# Antibody Recognition of a Helical Site on an InsH Protein

The site on this transposase InsH N-terminal domain-containing protein posed a problem of mixed chemistry. Its helices and loops placed aliphatic and aromatic side chains, which favor burial, beside charged groups that are costly to remove from water.

Target sequence: MLKKPTPATPEKIEQISLDALVPQNHLVRKIAKVIDFEFIREAVAPLYCPNNGRPAEDPVRLFKIMLLGYLFGIPSERRLVQEIQVNLAYRWFLGMGLTKK

Starting antibody Fv: VH: DVQLVESGGGLVQPGGSRKLSCSASGFTGFAFLMHWVRQAPEKGLEWVAYIGHFGGNKYYADTVKGRFTISRDDPKNTLFLQMTSLRSEDTAMYYCVRLELGLSLHINAFWGQGTTLTVSS VL: DIVMTQATSSVPVTPGESVSISCRSSKSSPKSKASKRLYWFLQRPGQSPQLLIYRASDRASGVPDRFSGSGSGTAFTLTISRLEAEDVGVYYCMQLSPGSPTFGAGTKLELK

In silico complex, binder last:
């Protein structure tokens, strides 16, 4: 006799490390080992020159977003943004908190 | 199956100008740097310039700063090197080099066959 | 302003032997950054260069396991075990520094 499962309570607040939620064998962890993102940051740093223009976004994060689209076959920018908003592994890879946009 | 093809070399007088092209085809990896590397006759490899994925991060060797400009046309998969104020020291084979992350998560570097520039009076 | 030094310009070799090629950086890079940015290339006679090793020790796709890289900081080594005749050519190290990639002068392997 099968029992009806208890529904989740989506309003429940939980305190969880984002790092703990991403499996060690996930592709984003493998990429983080191979790609030297600090090279990219060092190479683009002079483009964010001290003329006091604020960068709209972190260039390493922009690079990682493009890489996610390539790796997971998400060709639409709109779809990619939507997937990032709900995917814990993508948020970990991008260095985003659970509530950050 | 992958191919990088340089073109635009040849004989140029000192002080002259030349534009090299590099056409890319067959690639499935994520290119994060494109380079120009040159090799003078019977000499070693010398890095000339690179351009990053975002196009705005261009860098040049001190020996060519102010004279050479790297650029790319992403819809045509083409890399360029605009050269001006050419000197005899610029005589070399010029290679286009593509640095990418492949689908196997390895870094790959692909080199074209090169195009020869000769700067002579 | 980094200089990459390959102290030996030419090494005569015999198929079957093991050979090591050295590369030294003029600047000590902290921690593992130098290793992440060190590349080895082979240019066979009459050919364009090809990638052998990236990140000091990682083989590129399709490169036989007789090629191995090691080292960190300012000192790096490429080792070829059980050398084959097709391995002759000029070996270049390169440090991919932001804004200033730099090649060594090359080490030529040639048959005795």
């Amino acid at each position: 006799m099968l029992k009806k499962p208890t529904p989740a309570t989506p309003e429940k607040i939980e305190q969880i490390s984002l790092d703990a939620l991403v499996p060690q064998n996930h592709l984003v962890r493998k990429i983080a080992k191979v790609i030297d993102f600090e090279f990219i940051r060092e190479a683009v740093a002079p483009l964010y020159c001290p003329n006091n223009g604020r960068p709209a976004e972190d260039p390493v994060r922009l690079f990682k977003i493009m890489l996610l689209g390539y790796l997971f076959g998400i060709p639409s920018e709109r779809r990619l943004v939507q997937e990032i908003q709900v995917n814990l592994a993508y948020r970990w890879f991008l260095g985003m908190g659970l509530t950050k946009k | 199956d992958v191919q990088l093809v340089e073109s635009g070399g040849g004989l140029v007088q000192p002080g002259g100008s030349r534009k090299l092209s590099c056409s890319a085809s067959g690639f499935t990896g994520f290119a994060f740097l494109m380079h120009w590397v040159r090799q003078a006759p019977e000499k070693g490899l010398e890095w000339v310039a690179y351009i990053g994925h975002f196009g705005g991060n261009k860098y040049y060797a001190d020996t060519v700063k102010g004279r050479f400009t790297i650029s790319r046309d992403d819809p045509k998969n083409t890399l360029f090197l605009q050269m001006t104020s050419l000197r005899s020291e610029d005589t070399a084979m010029y290679y286009c080099v593509r640095l990418e992350l492949g689908l196997s998560l390895h870094i790959n570097a692909f080199w074209g066959q090169g195009t020869t520039l000769t700067v002579s009076s | 302003d980094i200089v990459m030094t390959q102290a030996t310009s030419s090494v005569p070799v015999t198929p079957g032997e093991s050979v090591s090629i050295s590369c030294r950086s003029s600047k000590s890079s902290p921690k593992s950054k130098a290793s992440k940015r060190l590349y080895w290339f082979l240019q066979r006679p009459g050919q364009s260069p090809q990638l052998l090793i990236y990140r000091a020790s990682d083989r590129a796709s399709g490169v036989p396991d007789r090629f191995s890289g090691s080292g960190s900081g300012t000192a790096f080594t490429l080792t070829i075990s059980r050398l084959e005749a097709e391995d002759v050519g000029v070996y270049y190290c390169m440090q991919l520094s932001p804004g200033s990639p730099t090649f060594g002068a090359g080490t030529k392997l040639e048959l005795k």

All structures were modelled, so every effect on binding is a prediction rather than a measurement. Antibody residues are marked HC (heavy chain) or LC (light chain) and numbered sequentially along each chain; unmarked residues belong to the target. Each candidate was made from, and compared with, the incumbent, the best design at that point.

## 1. HC Gly29 and LC Arg37

The first candidate changed HC Gly29 to Ser and LC Arg37 to Lys. The glycine had grazed Tyr70, while the arginine formed salt bridges with Asp36 and Glu42 and lay against Phe39. The pair was predicted to impair binding severely, and no reliable pose emerged. Lysine keeps the charge but may not span two carboxylates as a guanidinium group can.

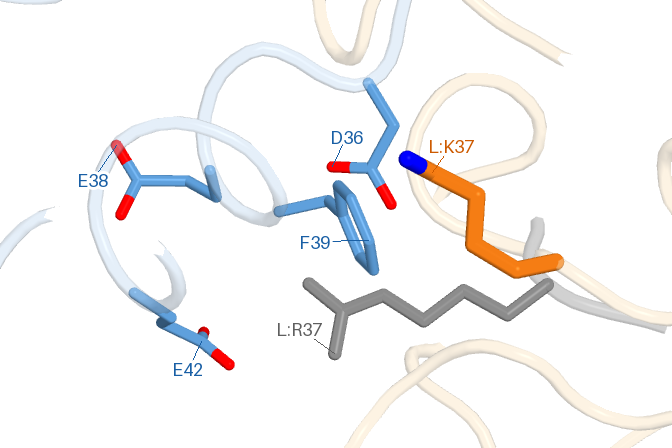
LC Arg37 to Lys, overlaid on the incumbent's pose, with the old side chain gray, the new orange, and target Asp36, Glu38, Phe39 and Glu42 blue. The close-ups each come from a single predicted structure, whose polar contacts are dashed; the text goes by what most predictions agree on, which may be fewer bonds.

## 2. HC Tyr59 and HC Gly102

HC Tyr59, which touched Ala43 and hydrogen-bonded to its backbone, was changed to Phe, and HC Gly102, without steady contacts, to Thr. By the model, this candidate was far less likely to bind. It could not be placed confidently, leaving both the lost hydroxyl and a constrained CDR-H3 as possible causes.

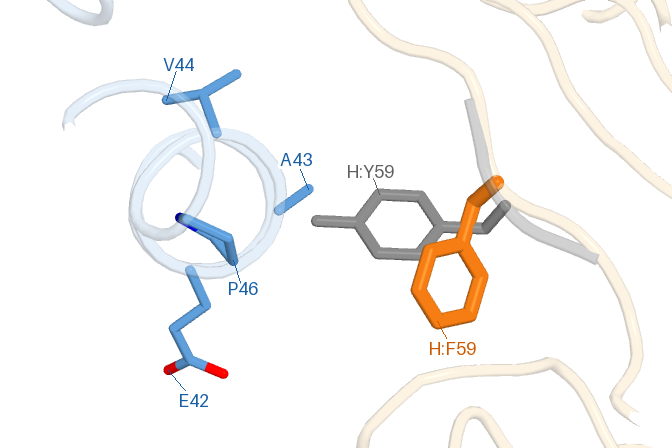
HC Tyr59 to Phe, overlaid on the incumbent's pose, near target Glu42, Ala43, Val44 and Pro46.

## 3. HC Gly29 and HC Tyr50

HC Gly29 to Ser, at the edge of Tyr70, was combined with HC Tyr50 to Ala, at a ring resting on Phe39. A much weaker binder was expected. No dependable pose was available to distinguish a cavity left by the ring from a disturbed CDR-H1 backbone.

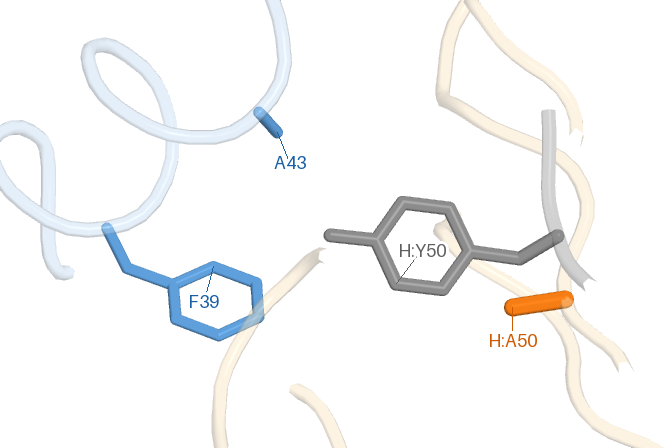
HC Tyr50 to Ala beside target Phe39 and Ala43.

## 4. HC Gly52 and HC Phe54

The replacements were HC Gly52 to Phe and HC Phe54 to Val. The glycine had no stable partner, whereas the original phenylalanine met Leu62, Phe63 and Met66. Predicted to improve binding, the pair was carried forward.

HC Phe52 reached Ile40, Val44 and Phe63, HC Val54 kept Phe63 and Met66, and HC Asn57 gained Leu47. The added nonpolar burial plausibly outweighed the packing lost by HC Tyr50 on Phe39 and HC His53 on Met66.

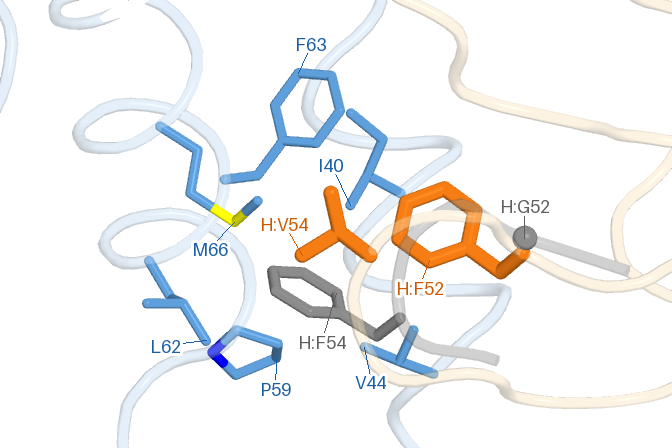
HC Gly52 to Phe and HC Phe54 to Val among target Ile40, Val44, Leu62, Phe63 and Met66.

## 5. HC Phe30 and HC Phe52

HC Phe30 to Val altered a residue touching Phe63, Met66, Leu67 and Tyr70, and HC Phe52 to Asn one touching Ile40, Val44 and Phe63. The combination was predicted to be strongly deleterious and yielded no trustworthy pose. Smaller or polar side chains probably could not cover this hydrophobic surface.

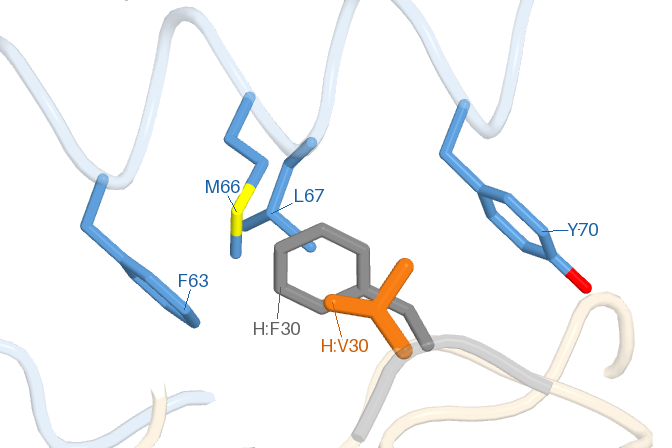
HC Phe30 to Val with target Phe63, Met66, Leu67 and Tyr70.

## 6. HC Phe52, LC Ala34 and LC Leu96

This candidate changed HC Phe52 to Ile, LC Ala34 to Ile and LC Leu96 to Pro. The phenylalanine had engaged Ile40, Val44 and Phe63, the leucine Phe39, and the alanine nothing consistently. The result was inferior by the score.

HC Ile52 only brushed Ala43 and Val44, LC Pro96 scarcely reached Phe39, and LC Ile34 found no partner. Looser packing in both chains was the likely cause.

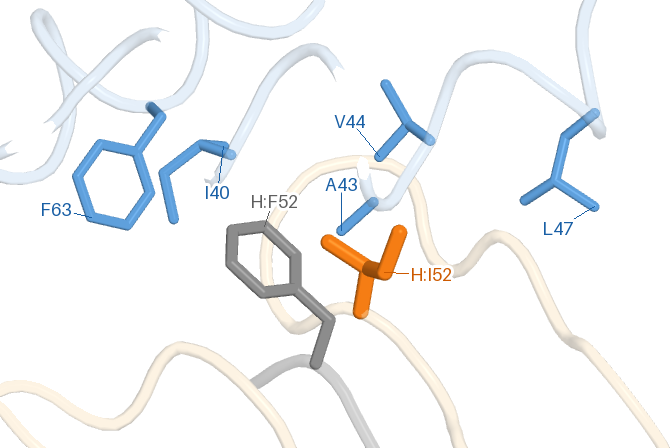
HC Phe52 to Ile near target Ile40, Ala43, Val44, Leu47 and Phe63.

## 7. HC Leu105 and LC Arg37

HC Leu105, lying against Leu27, Lys30 and Ile31, was changed to Phe, and LC Arg37, the partner of Asp36, Glu42 and Phe39, to Met. Binding was predicted to be greatly impaired, and the pose was unresolved. Methionine cannot form salt bridges, and a second large loss on replacing this arginine suggested its importance without isolating it.

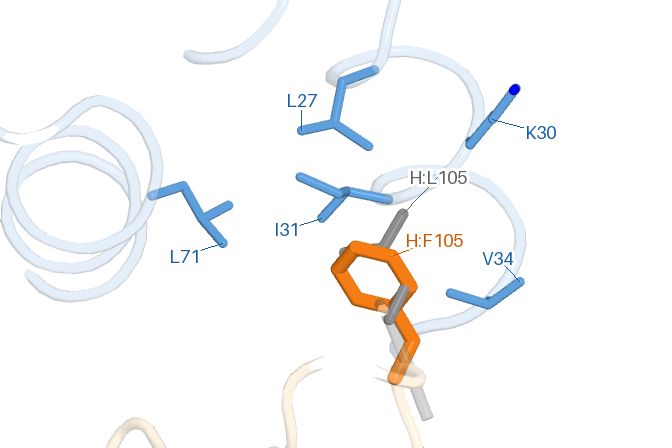
HC Leu105 to Phe among target Leu27, Lys30, Ile31, Val34 and Leu71.

## 8. HC Phe52, HC Asn57 and LC Leu96

HC Phe52 to Ile and LC Leu96 to Pro recurred, now with HC Asn57 to Ser. The ring had contacted Ile40, Val44 and Phe63, the leucine Phe39, and the asparagine Val44 and Leu47. This candidate was expected to be a weaker binder.

LC Pro96 held Phe39 and HC Tyr50 gained packing, but HC Ile52 made only glancing contacts and HC Ser57 lost Leu47. Poorer coverage by CDR-H2 seemed the likeliest explanation.

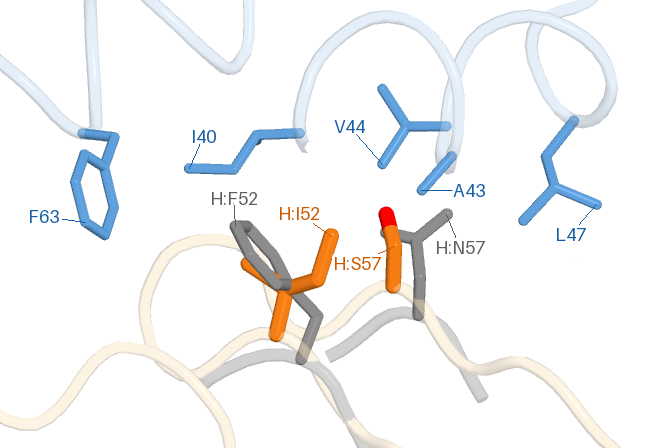
HC Phe52 to Ile and HC Asn57 to Ser with target Ile40, Ala43, Val44, Leu47 and Phe63.

## 9. LC Leu96 and LC Ser97

LC Leu96 to Pro was paired with LC Ser97 to Gly. Both original residues met Phe39, the serine only faintly. The model judged the candidate less likely to bind and gave no secure pose. Adjacent proline and glycine may have reshaped CDR-L3.

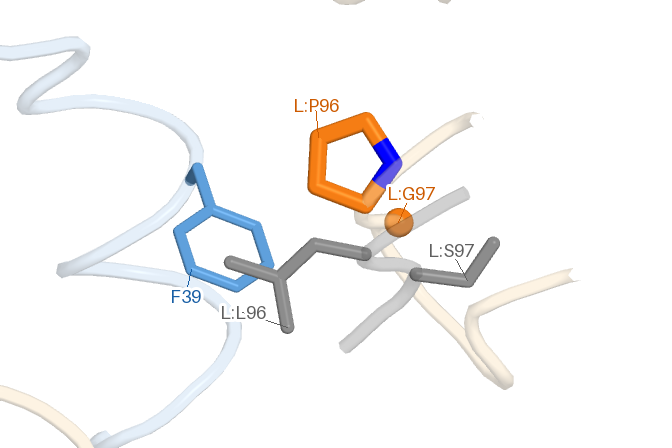
LC Leu96 to Pro and LC Ser97 to Gly beside target Phe39.

## 10. HC Gly102, HC Leu103 and HC Leu105

CDR-H3 received HC Gly102 to Leu, HC Leu103 to Ile and HC Leu105 to Trp. The first position had skimmed Tyr70, the second rested on it, and the third met Leu27, Lys30 and Ile31. Together the replacements were predicted to be deleterious.

Neither HC Leu102 nor HC Ile103 held the target, HC Trp105 exchanged Lys30 for Leu71, and HC Phe30 lost Met66. New backbone hydrogen bonds from CDR-H1 to Tyr70 apparently did not repay the lost packing.

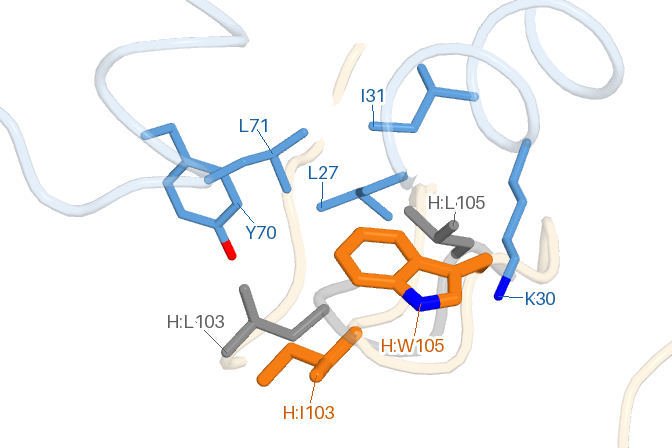
HC Leu105 to Trp and HC Leu103 to Ile near target Leu27, Lys30, Ile31, Tyr70 and Leu71.

## 11. HC Val54, HC Tyr59 and HC Leu105

The replacements were HC Val54 to Ile, against Phe63 and Met66; HC Tyr59 to Phe, at the Ala43 hydrogen bond; and HC Leu105 to Ala, against Leu27, Lys30 and Ile31. Their net effect was predicted to be neutral, and the incumbent stayed.

HC Ile54 kept its partners, HC Phe59 touched Ala43 without the hydrogen bond, and HC Ala105 retained Lys30 and Ile31. This tolerance pointed toward HC Thr102 as the liability in candidate 2, although new contacts with Phe39 and Tyr70 may have masked a cost here.

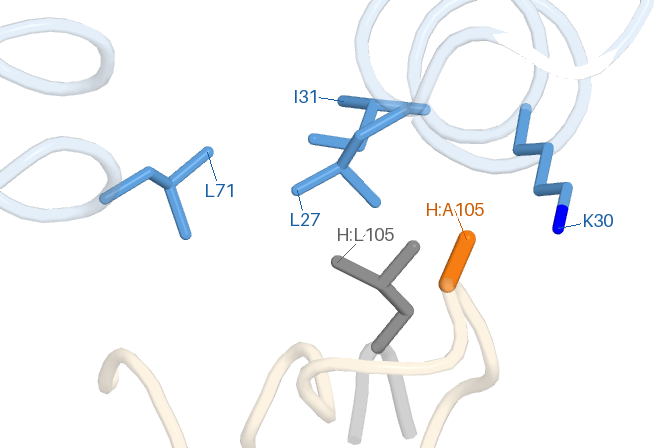
HC Leu105 to Ala with target Leu27, Lys30, Ile31 and Leu71.

## 12. HC Tyr50 and HC Gly55

HC Tyr50, by now in marginal contact with Phe39 and Ala43, was changed to Leu, and HC Gly55, which lacked a steady partner, to Phe. The candidate was superior by the score and became the incumbent.

HC Phe55 settled against Val44, Pro59 and Phe63, while HC Phe52 shifted from Ile40 and Val44 toward Phe39 and Ala43. HC Leu50 made no lasting contact. Burial of the new ring was a plausible reason, though the replacements were not tested separately.

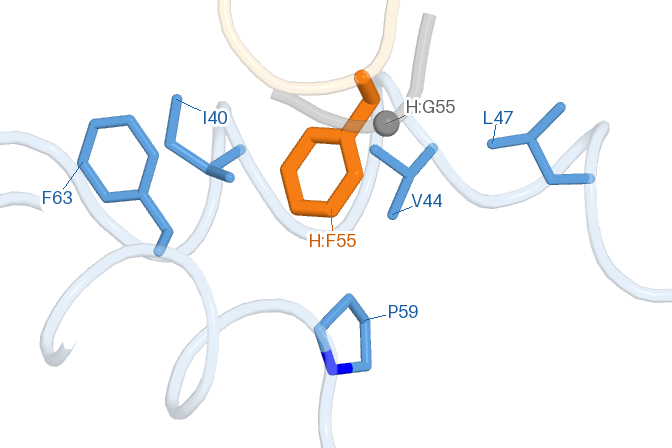
HC Gly55 to Phe among target Ile40, Val44, Leu47, Pro59 and Phe63.

## 13. HC Phe32 and HC Val54

HC Phe32 to Leu, at a contact with Ile35 and Phe63, accompanied HC Val54 to Phe, at a contact with Phe63 and Met66. Predicted binding was essentially unchanged, and neither was kept. HC Leu32 preserved its partners and HC Phe54 regained Leu62, suggesting that either an aliphatic or an aromatic group could serve at these positions.

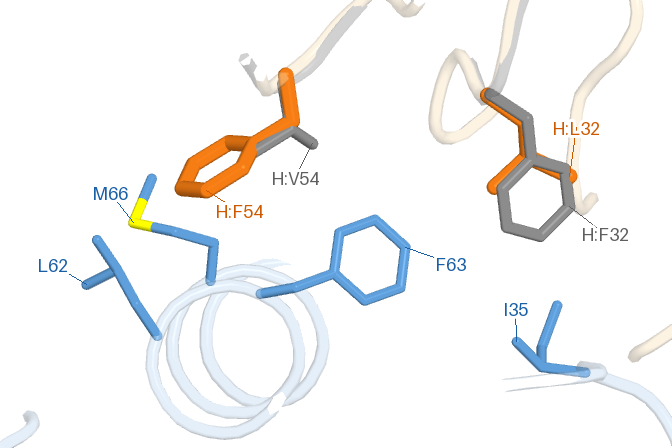
HC Val54 to Phe and HC Phe32 to Leu near target Ile35, Leu62, Phe63 and Met66.

## 14. HC Phe32, HC Leu50 and HC Asn57

This candidate combined HC Phe32 to Leu, HC Leu50 to Tyr and HC Asn57 to Leu. The phenylalanine had touched Ile35 and Phe63, and the leucine nothing steadily; the asparagine met Leu47 and hydrogen-bonded to the Ala43 backbone. A stronger binder was expected, and all three were adopted.

HC Leu57 lay on Val44 and Leu47, HC Leu32 kept its partners, and HC Tyr50 lightly touched Phe39 and Ala43. HC Phe52 also gained Ile40 and Phe63, and HC Leu105 gained Leu71. A better hydrophobic match may have outweighed the lost hydrogen bond.

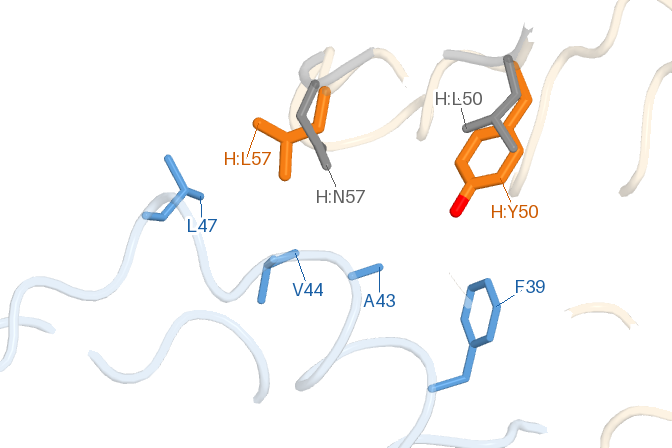
HC Asn57 to Leu and HC Leu50 to Tyr with target Phe39, Ala43, Val44 and Leu47.

## 15. HC Phe30 and HC Leu57

HC Phe30, spanning Phe63, Met66, Leu67 and Tyr70, was changed to Ile, as was HC Leu57, which covered Val44 and Leu47. By the model the candidate was about equally likely to bind, so the incumbent remained.

HC Ile30 met Leu67, Tyr70 and Leu71, and HC Ile57 added Ala43 and Pro46. These gains appeared to balance reduced packing on Phe63, Met66 and Tyr70.

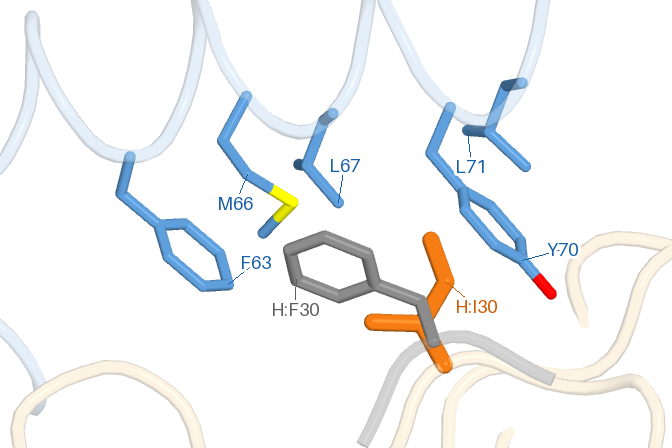
HC Phe30 to Ile beside target Phe63, Met66, Leu67, Tyr70 and Leu71.

## The resulting design and the preferences of the site

Candidate 14 was the best overall, far superior to the start by the score, with a moderately confident predicted interface. It differed from the start by HC Phe32 to Leu, HC Gly52 to Phe, HC Phe54 to Val, HC Gly55 to Phe and HC Asn57 to Leu.

Final sequence: VH: DVQLVESGGGLVQPGGSRKLSCSASGFTGFALLMHWVRQAPEKGLEWVAYIFHVFGLKYYADTVKGRFTISRDDPKNTLFLQMTSLRSEDTAMYYCVRLELGLSLHINAFWGQGTTLTVSS VL: DIVMTQATSSVPVTPGESVSISCRSSKSSPKSKASKRLYWFLQRPGQSPQLLIYRASDRASGVPDRFSGSGSGTAFTLTISRLEAEDVGVYYCMQLSPGSPTFGAGTKLELK

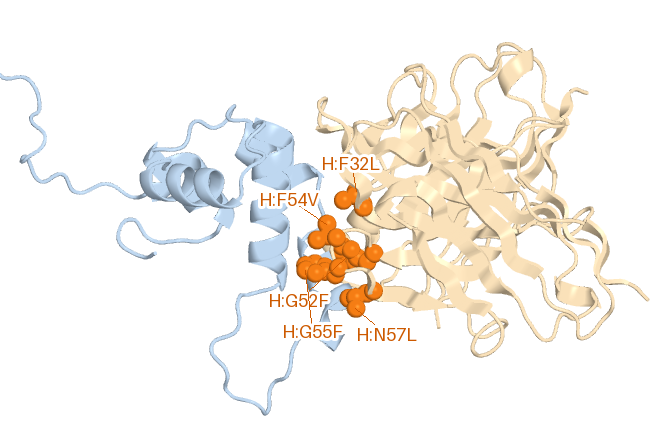
The final complex, with the target pale blue, the binder pale orange and side chains differing from the start as orange spheres.

Since replacements always came in groups, preferences at single positions remained inferences. The predictions favored broad hydrophobic coverage of Ile40, Val44, Leu47, Pro59 and Phe63, supplied by aromatic HC Phe52 and HC Phe55 and an aliphatic residue such as HC Leu57. They also favored substantial nonpolar side chains beside Tyr70, as in HC Phe30 and HC Leu103, while HC positions 32, 54 and 105 accepted nonpolar groups of differing size. At the acidic edge they favored LC Arg37 bridging Asp36 and Glu42, with LC Leu96 against Phe39.

The changes to avoid, on these predictions, were replacing that arginine, putting a smaller or polar residue at HC position 52, introducing proline at LC position 96, and adding side chains at HC Gly29 or HC Gly102.